The target was a bacterial DinB family protein, with the sequence: MKELLTPEALLTNLKDVRALTRKVIETFPEKDLFEFNIANLRPFSGMVEEFLRVMDYLFKERFQEQHTLFLEGAFPTTKAEVLTLWDRATEILDREWQKVGDYTQPFTIYQMTFSFAQWILYFIENESHHRGQGYTYLRALGIEPPFFWGRESFNN

The starting binder had the sequence: SNEPLDPNDPKLLADFLDRLYFFTYQFGQEVFDDIVALGKEVLAEHPEWTAKEVAEEAVDRWMAQ

The two are predicted to dock like this:
């Protein structure tokens, strides 16, 4: 199948999604970022931790590597550190993207076989799902969430 | 790498945890903790197994319950 989505366009979409997630992290009051939840779900910080660790797993399996790229140790305990970590992860993603090569070539993680592009689309969906929970959390706290419609890539 | 999982080695522990997050993100903390507990049992039975082998077997056991 010839690509309907170039590697560059896919990365742009992923980075737009990540920029919106960054705005949600920034909008949470610090204590609530780490503690507030609804219905015994995770606080939003726990969802952010997941976003980084699943990306680490993807790259480890894609490159057959055992080292961690995005979140090597314990998750940070301050909002400022989370934002720094998130921004560094975006820089690392930019660097590592160029190494993927044929992003349409299938490979297997656990018992599932998808291309790198399909895995990225899955993780965009996952991040968007949990960002929606973050929006709900913010509204329950009486805080207006970031404007969802805007994207960094909409600039000329 | 064929390194056995050593929970005291932060890099190997992180590799184990990363693989669990892939399968458990939608099930909440209680399920995650249950699968970690299964991983401890798997590691005790197979001390030579890698983080990947231990994590995938723990998930398999949890799914079979």
């Amino acid at each position: 199948m010839k690509e309907l989505l170039t590697p560059e366009a896919l990365l742009t979409n992923l980075k737009d999604v990540r920029a919106l997630t960054r705005k949600v992290i920034e909008t949470f009051p610090e204590k609530d970022l780490f503690e507030f939840n609804i219905a015994n779900l995770r606080p939003f910080s726990g969802m952010v931790e997941e976003f980084l660790r699943v990306m680490d797993y993807l790259f480890k399996e894609r490159f057959q590597e055992q080292h961690t790229l995005f979140l090597e140790g314990a998750f940070p305990t301050t909002k400022a550190e989370v934002l720094t970590l998130w921004d560094r992860a975006t820089e690392i993603l930019d660097r590592e993207w160029q190494k993927v090569g044929d992003y349409t070539q299938p490979f297997t993680i656990y018992q599932m076989t998808f291309s790198f592009a399909q895995w990225i689309l899955y993780f965009i969906e996952n991040e968007s799902h949990h960002r929606g929970q973050g929006y709900t959390y913010l509204r329950a706290l009486g805080i207006e969430p970031p404007f969802f419609w805007g994207r960094e890539s909409f600039n000329n | 790498s064929n390194e056995p999982l050593d929970p005291n080695d932060p890099k190997l522990l992180a590799d184990f945890l990363d693989r669990l997050y892939f399968f458990t993100y939608q099930f909440g903390q209680e399920v995650f903790d249950d699968i970690v507990a299964l991983g401890k049992e798997v590691l005790a039975e197979h001390p030579e197994w890698t983080a990947k082998e231990v994590a995938e077997e723990a998930v398999d056991r949890w799914m079979a319950q």

All structures and binding changes were computed rather than measured, and reflect a model's assessment of each interface.

The first candidate, Asp18Asn/Tyr25Met/Gln29Asp, was predicted to enhance affinity greatly. Binder Asn18 gave up salt bridges to target Arg53 and Lys60, but hydrogen-bonded to Arg53 and removed a negative charge near target Asp56. On the same first helix, Met25 exchanged the tyrosine's largely polar neighbours for target Val54 and Phe123, still touching Tyr122. In the following loop, Asp29 formed a new salt bridge with target Arg42. Any of these may have helped, and the candidate became the reference, the design on which further swaps were made and judged.

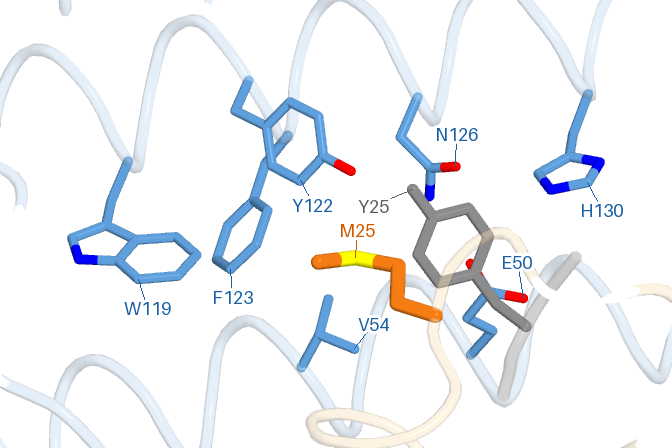
Tyr25Met near target Val54, Tyr122 and Phe123, with the old side chain gray, the new one orange and target residues blue. Each close-up shows one of several predicted models, with close polar atoms joined by dashes; the text counts only contacts that most of the models share.

Lys11Ile/Asp15Thr/Phe23Leu was expected to bind more weakly than the reference. Binder Ile11 still lay against target Glu72, but Thr15 made a hydrogen bond to target Lys60 in place of a salt bridge, and Leu23 kept target Tyr110 while losing Tyr57. The missing charge pair and reduced aromatic packing were plausible causes, and the swaps were dropped.

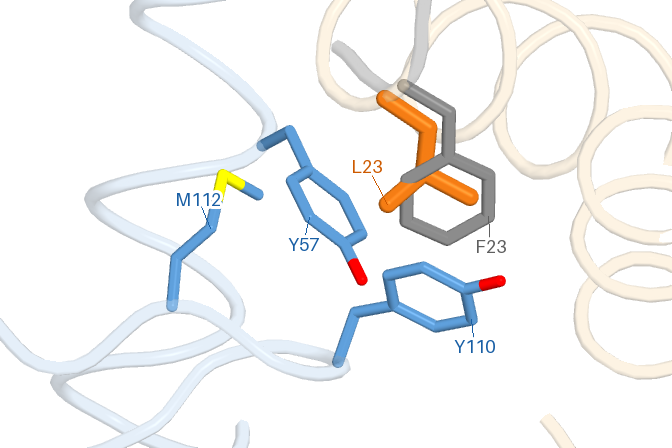
Phe23Leu beside target Tyr57, Tyr110 and Met112.

For Pro10Glu/Leu17Arg, the predicted outcome was a loss of affinity. Binder Pro10 had rested on target Glu72 and shared a backbone hydrogen bond with Gly73, whereas glutamate found no lasting partner. Arg17 replaced leucine's packing against target Arg53 with a nearby like charge. Either could have been costly, and neither was kept.

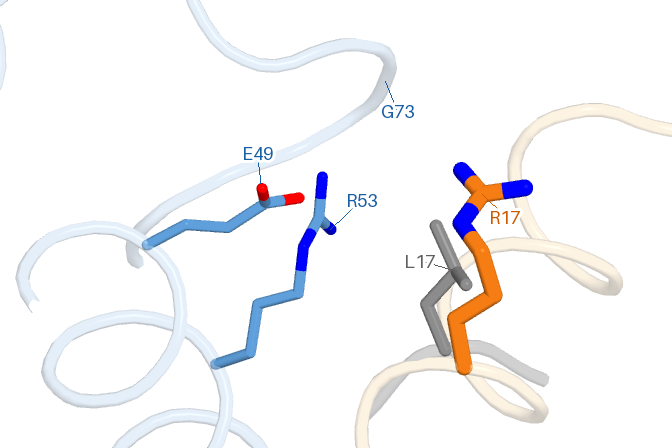
Leu17Arg with target Glu49, Arg53 and Gly73.

Phe22Lys/Phe23Asp was modelled as a strongly affinity-reducing change. Binder Phe22 had sat among target Val54, Tyr57, Leu58, Ile109, Met112, Trp119 and Phe123, with binder Phe23 against target Tyr57 and Tyr110. The candidate could not be placed reliably on the target, probably because charged groups are costly to bury in so hydrophobic a site. The reference stood.

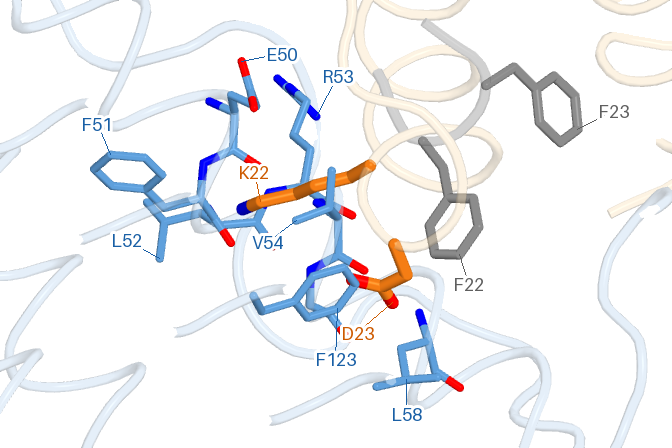
Phe22Lys/Phe23Asp laid onto the earlier design's pose, near target Val54, Leu58 and Phe123.

Asp60Met was expected to bind about as tightly as the reference. The swap, on the binder's third helix, removed a hydrogen bond to target Tyr110 and put no stable contact in its place, suggesting that this bond mattered little. Asp60 was retained.

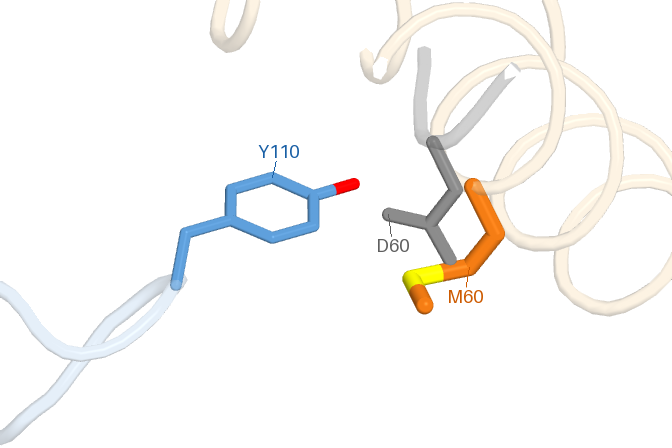
Asp60Met and target Tyr110.

The prediction for Lys11Glu/Ala14Ser was a gain of affinity. Binder position 11 moved from target Glu72 to His67 and Thr68, hydrogen-bonding to the threonine's backbone and side chain, although its new charge lay near Glu72. Binder Ser14 added hydrogen bonds to the backbone of target Leu71 and Gly73. Together they appeared to fasten the first helix to this target loop, and both entered the reference.

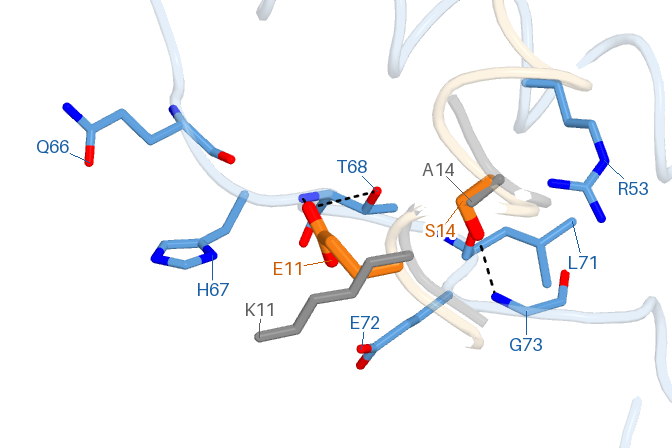
Lys11Glu/Ala14Ser with target His67, Thr68, Leu71, Glu72 and Gly73.

Leu20Val/Tyr21Ala was computed to be affinity-enhancing. Binder position 20 made no persistent contact before or after. Tyr21 had hydrogen-bonded to target Glu49 and touched Glu50 and Arg53, whereas alanine reached only Arg53; binder Glu30 meanwhile gained contact with target Leu41. These contacts did not readily explain the gain. Both swaps were carried forward.

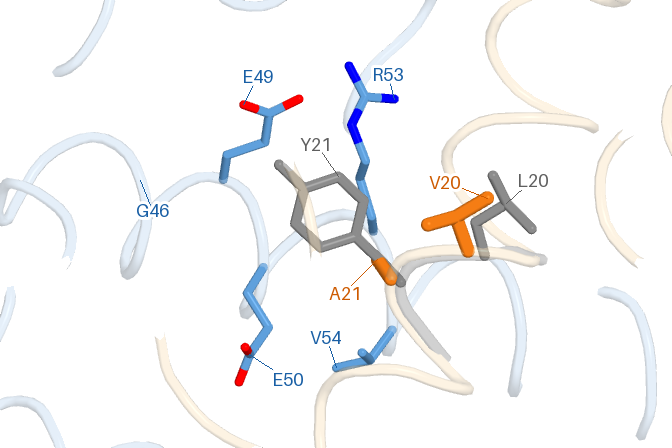
Leu20Val/Tyr21Ala near target Glu49, Glu50 and Arg53.

Compared with this reference, Asp15Trp/Met25His was expected to bind far more weakly. Binder Asp15 had paired with target Lys60, and Met25 had nestled among target Glu50, Val54, Tyr122, Phe123 and Asn126. No dependable binding arrangement emerged, so the loss of the acid and the greater polarity of histidine were only possible explanations. The candidate was discarded.

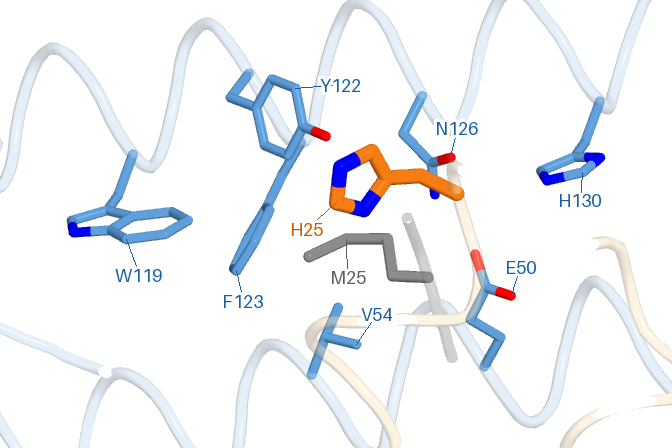
Met25His laid onto the earlier design's pose, among target Val54, Tyr122 and Phe123.

For Phe32Tyr, the prediction was essentially no change in affinity. The phenylalanine, on the binder's second helix, had only grazed target Glu49, while tyrosine packed against it and donated a hydrogen bond. The bond may merely have replaced one with water, and the swap was not adopted.

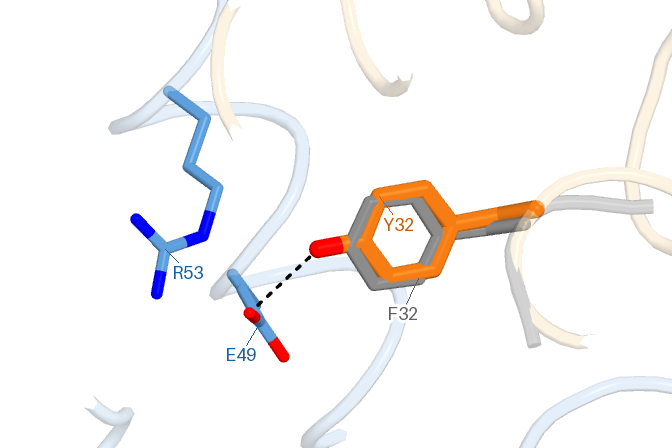
Phe32Tyr with target Glu49 and Arg53.

Pro10Glu/Asn18Gln/Phe22Leu was predicted to reduce affinity sharply. Binder Glu10 brought a like charge close to target Glu72, and Leu22 stayed in the hydrophobic site but lost target Trp119 while gaining Met112. Gln18 traded a hydrogen bond with target Arg53 for bonds to Lys60 and Thr68. Repulsion and the missing aromatic ring were plausible, though inseparable, causes. The reference was unchanged.

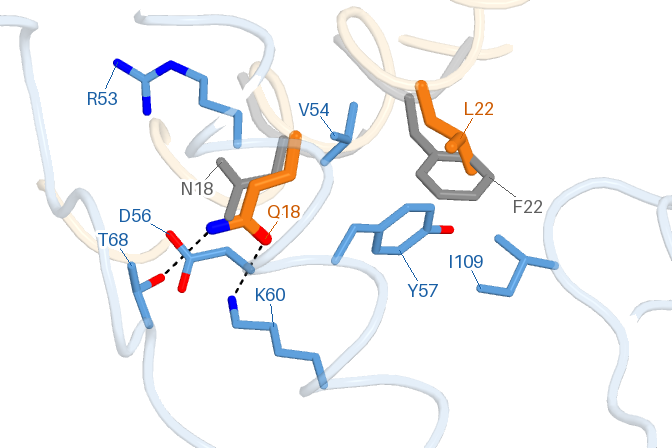
Asn18Gln/Phe22Leu near target Arg53, Val54, Tyr57, Lys60 and Thr68.

Pro10Asn/Arg19Trp was expected to bind less tightly than the reference. Binder Asn10 touched target Gly73 as well as Glu72, and Trp19 reached target Tyr110 as well as Tyr57. However, binder Phe22 lost Tyr110, and Ser14 lost its bond to target Leu71. The new contacts may have displaced better ones, and both swaps were set aside.

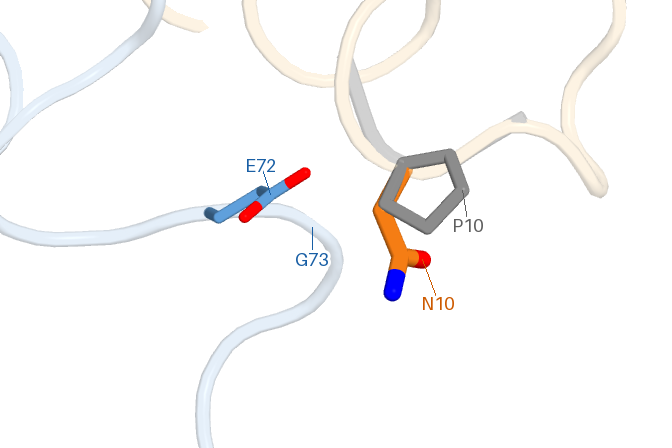
Pro10Asn beside target Glu72 and Gly73.

The computed outcome for Leu13Ser/Phe22Val was a large loss of affinity. Binder Ser13 abandoned leucine's contacts with target Gly73 and Ala74. Val22 reached only target Val54 and Tyr57, losing Ile109, Tyr110, Trp119 and Phe123, and the binder shifted on the target. The smaller side chains apparently could not hold it in place, and neither was kept.

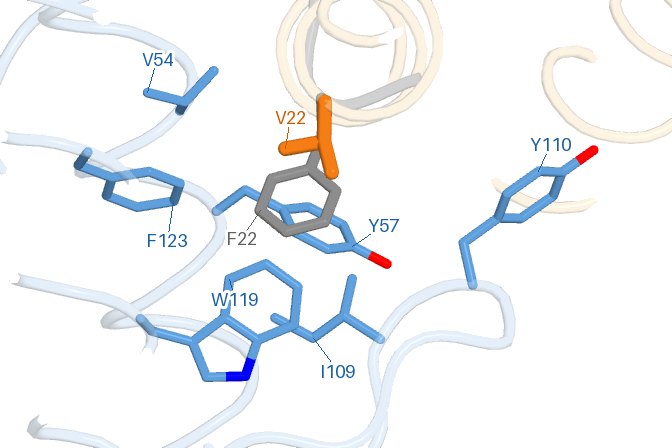
Phe22Val among target Val54, Tyr57, Trp119 and Phe123.

Glu11Gln/Leu17Tyr/Glu30Asp was modelled as affinity-reducing. Binder Gln11 kept its bonds to target Thr68 and added one to Glu72, while Tyr17, like leucine, lay against target Arg53. The shorter Asp30 left target Asn40 and Leu41 for Arg42, and binder Leu13 lost target Ala74. These mixed changes offered no clear cause, and the reference stood.

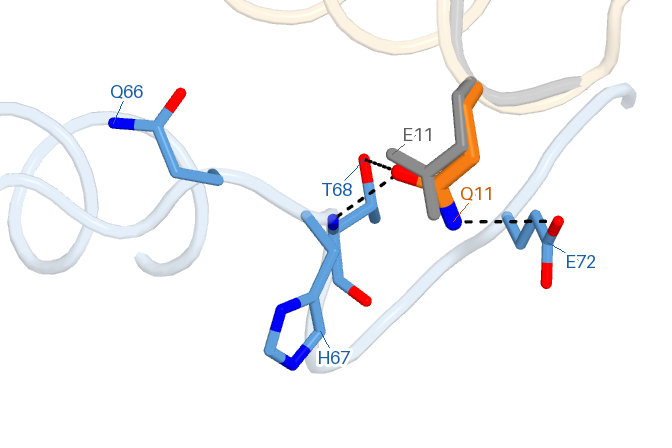
Glu11Gln with target His67, Thr68 and Glu72.

Leu13Phe/Asp29Phe was expected to bind much more weakly. Binder Phe13 lost leucine's hold on target Gly73 and Ala74. Phe29 touched target Arg42, Gly46 and Glu50, but forfeited aspartate's salt bridge to Arg42 and hydrogen bond to Gln133. Aromatic bulk seemed a poor substitute for these interactions, and the candidate was dropped.

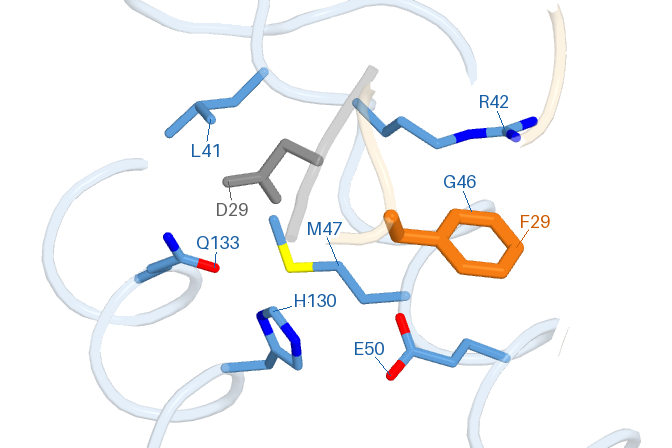
Asp29Phe near target Arg42, Gly46, Glu50 and Gln133.

For Leu17Arg alone, the predicted outcome was a large loss of affinity. Arginine preserved the binder's packing against target Arg53 and even formed a salt bridge with Glu49, but it placed a positive charge beside that of Arg53. Repulsion probably outweighed the new pairing, and Leu17 stayed.

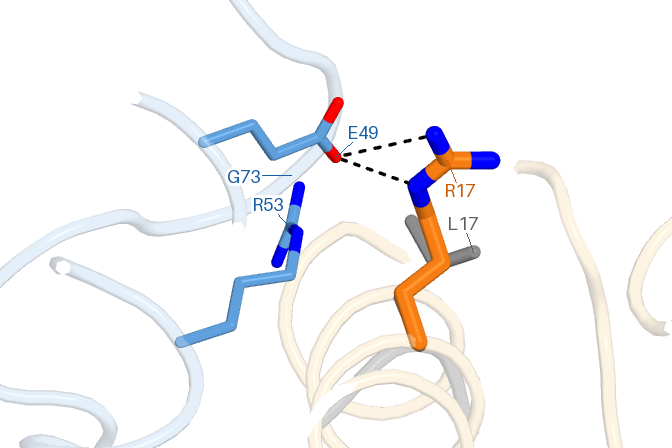
Leu17Arg beside target Glu49, Arg53 and Gly73.

Asn18Gln alone was computed to be roughly affinity-neutral. The longer amide hydrogen-bonded to target Lys60 and Thr68 instead of Arg53, while binder Ser14 lost its bond to target Leu71. This apparently even trade was not adopted, but it suggested that the large loss with Pro10Glu/Asn18Gln/Phe22Leu arose mainly from one or both of the other swaps.

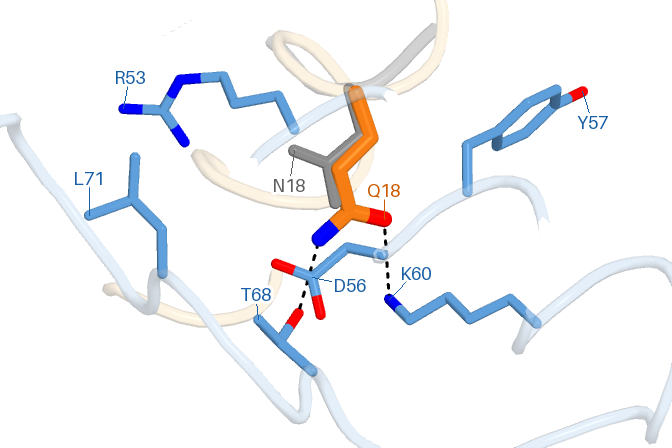
Asn18Gln with target Arg53, Lys60 and Thr68.

Ser14Arg was expected to bind far less tightly than the reference. The arginine formed a salt bridge with target Asp56, but approached the like charge of Lys60 and lost serine's bond to Gly73. Binder Glu11 also lost its grip on target His67 and Thr68. The long side chain seemed to disrupt a network that serine fitted, and Ser14 was retained.

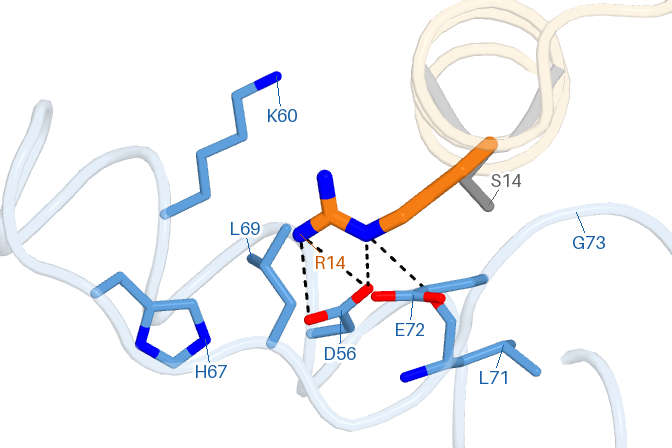
Ser14Arg near target Asp56, Lys60, His67 and Leu71.

For Gln26Leu, the prediction was a gain of affinity. The glutamine, late in the binder's first helix, had lacked a lasting partner, whereas leucine settled against target Tyr110, Met112, Trp119 and Tyr122. Binder Phe27 also gained Tyr110, and Glu30 bonded to the backbone of target Arg42. Leucine probably extended the hydrophobic patch formed by binder Phe22 and Met25, and the swap was kept.

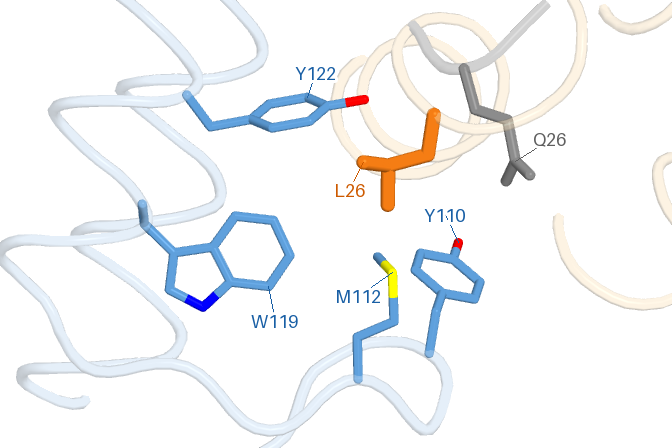
Gln26Leu among target Tyr110, Met112, Trp119 and Tyr122.

This last candidate was the best overall and was predicted to bind far better than the starting design. It carried Lys11Glu/Ala14Ser/Asp18Asn/Leu20Val/Tyr21Ala/Tyr25Met/Gln26Leu/Gln29Asp, giving the sequence: SNEPLDPNDPELLSDFLNRVAFFTMLFGDEVFDDIVALGKEVLAEHPEWTAKEVAEEAVDRWMAQ

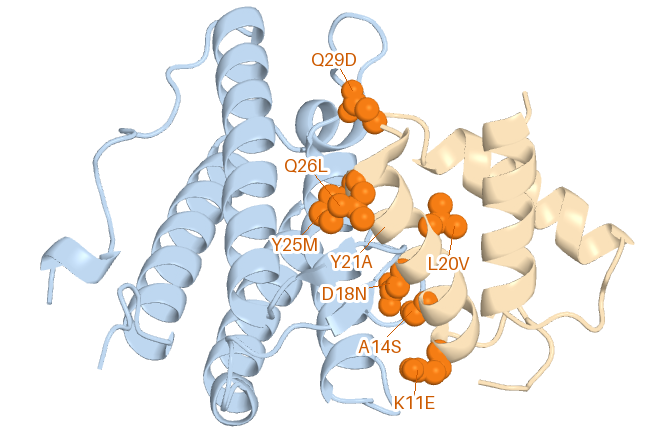
The whole final complex, with the target pale blue, the binder pale orange and side chains that differ from the start as orange spheres.

Taken together, the predictions favored a binder whose first helix presented a hydrophobic face to target Val54, Tyr57, Tyr110, Trp119, Tyr122 and Phe123. That face had aromatic rings at binder positions 22 and 23, methionine at 25 and leucine at 26, although only the leucine was tested alone. Toward the target loop from His67 to Ala74, they favored binder Pro10 and Leu13 for packing, with Glu11 and a small Ser14 for hydrogen bonds. Between these regions, the preferred binder had an acid at 15 facing target Lys60, and leucine at 17, either amide at 18 and alanine at 21 around target Arg53. An acidic binder loop complemented target Arg42, through Asp29 earlier and Glu30 in the final complex.

The predictions disfavored arginine at binder positions 14 and 17, even though each made a new salt bridge. They also went against candidates that shrank or charged Phe22, or replaced Pro10, Leu13 or Asp15, although these swaps always came with others. Adding or removing a peripheral hydrogen bond, at binder position 32 or 60, made little predicted difference.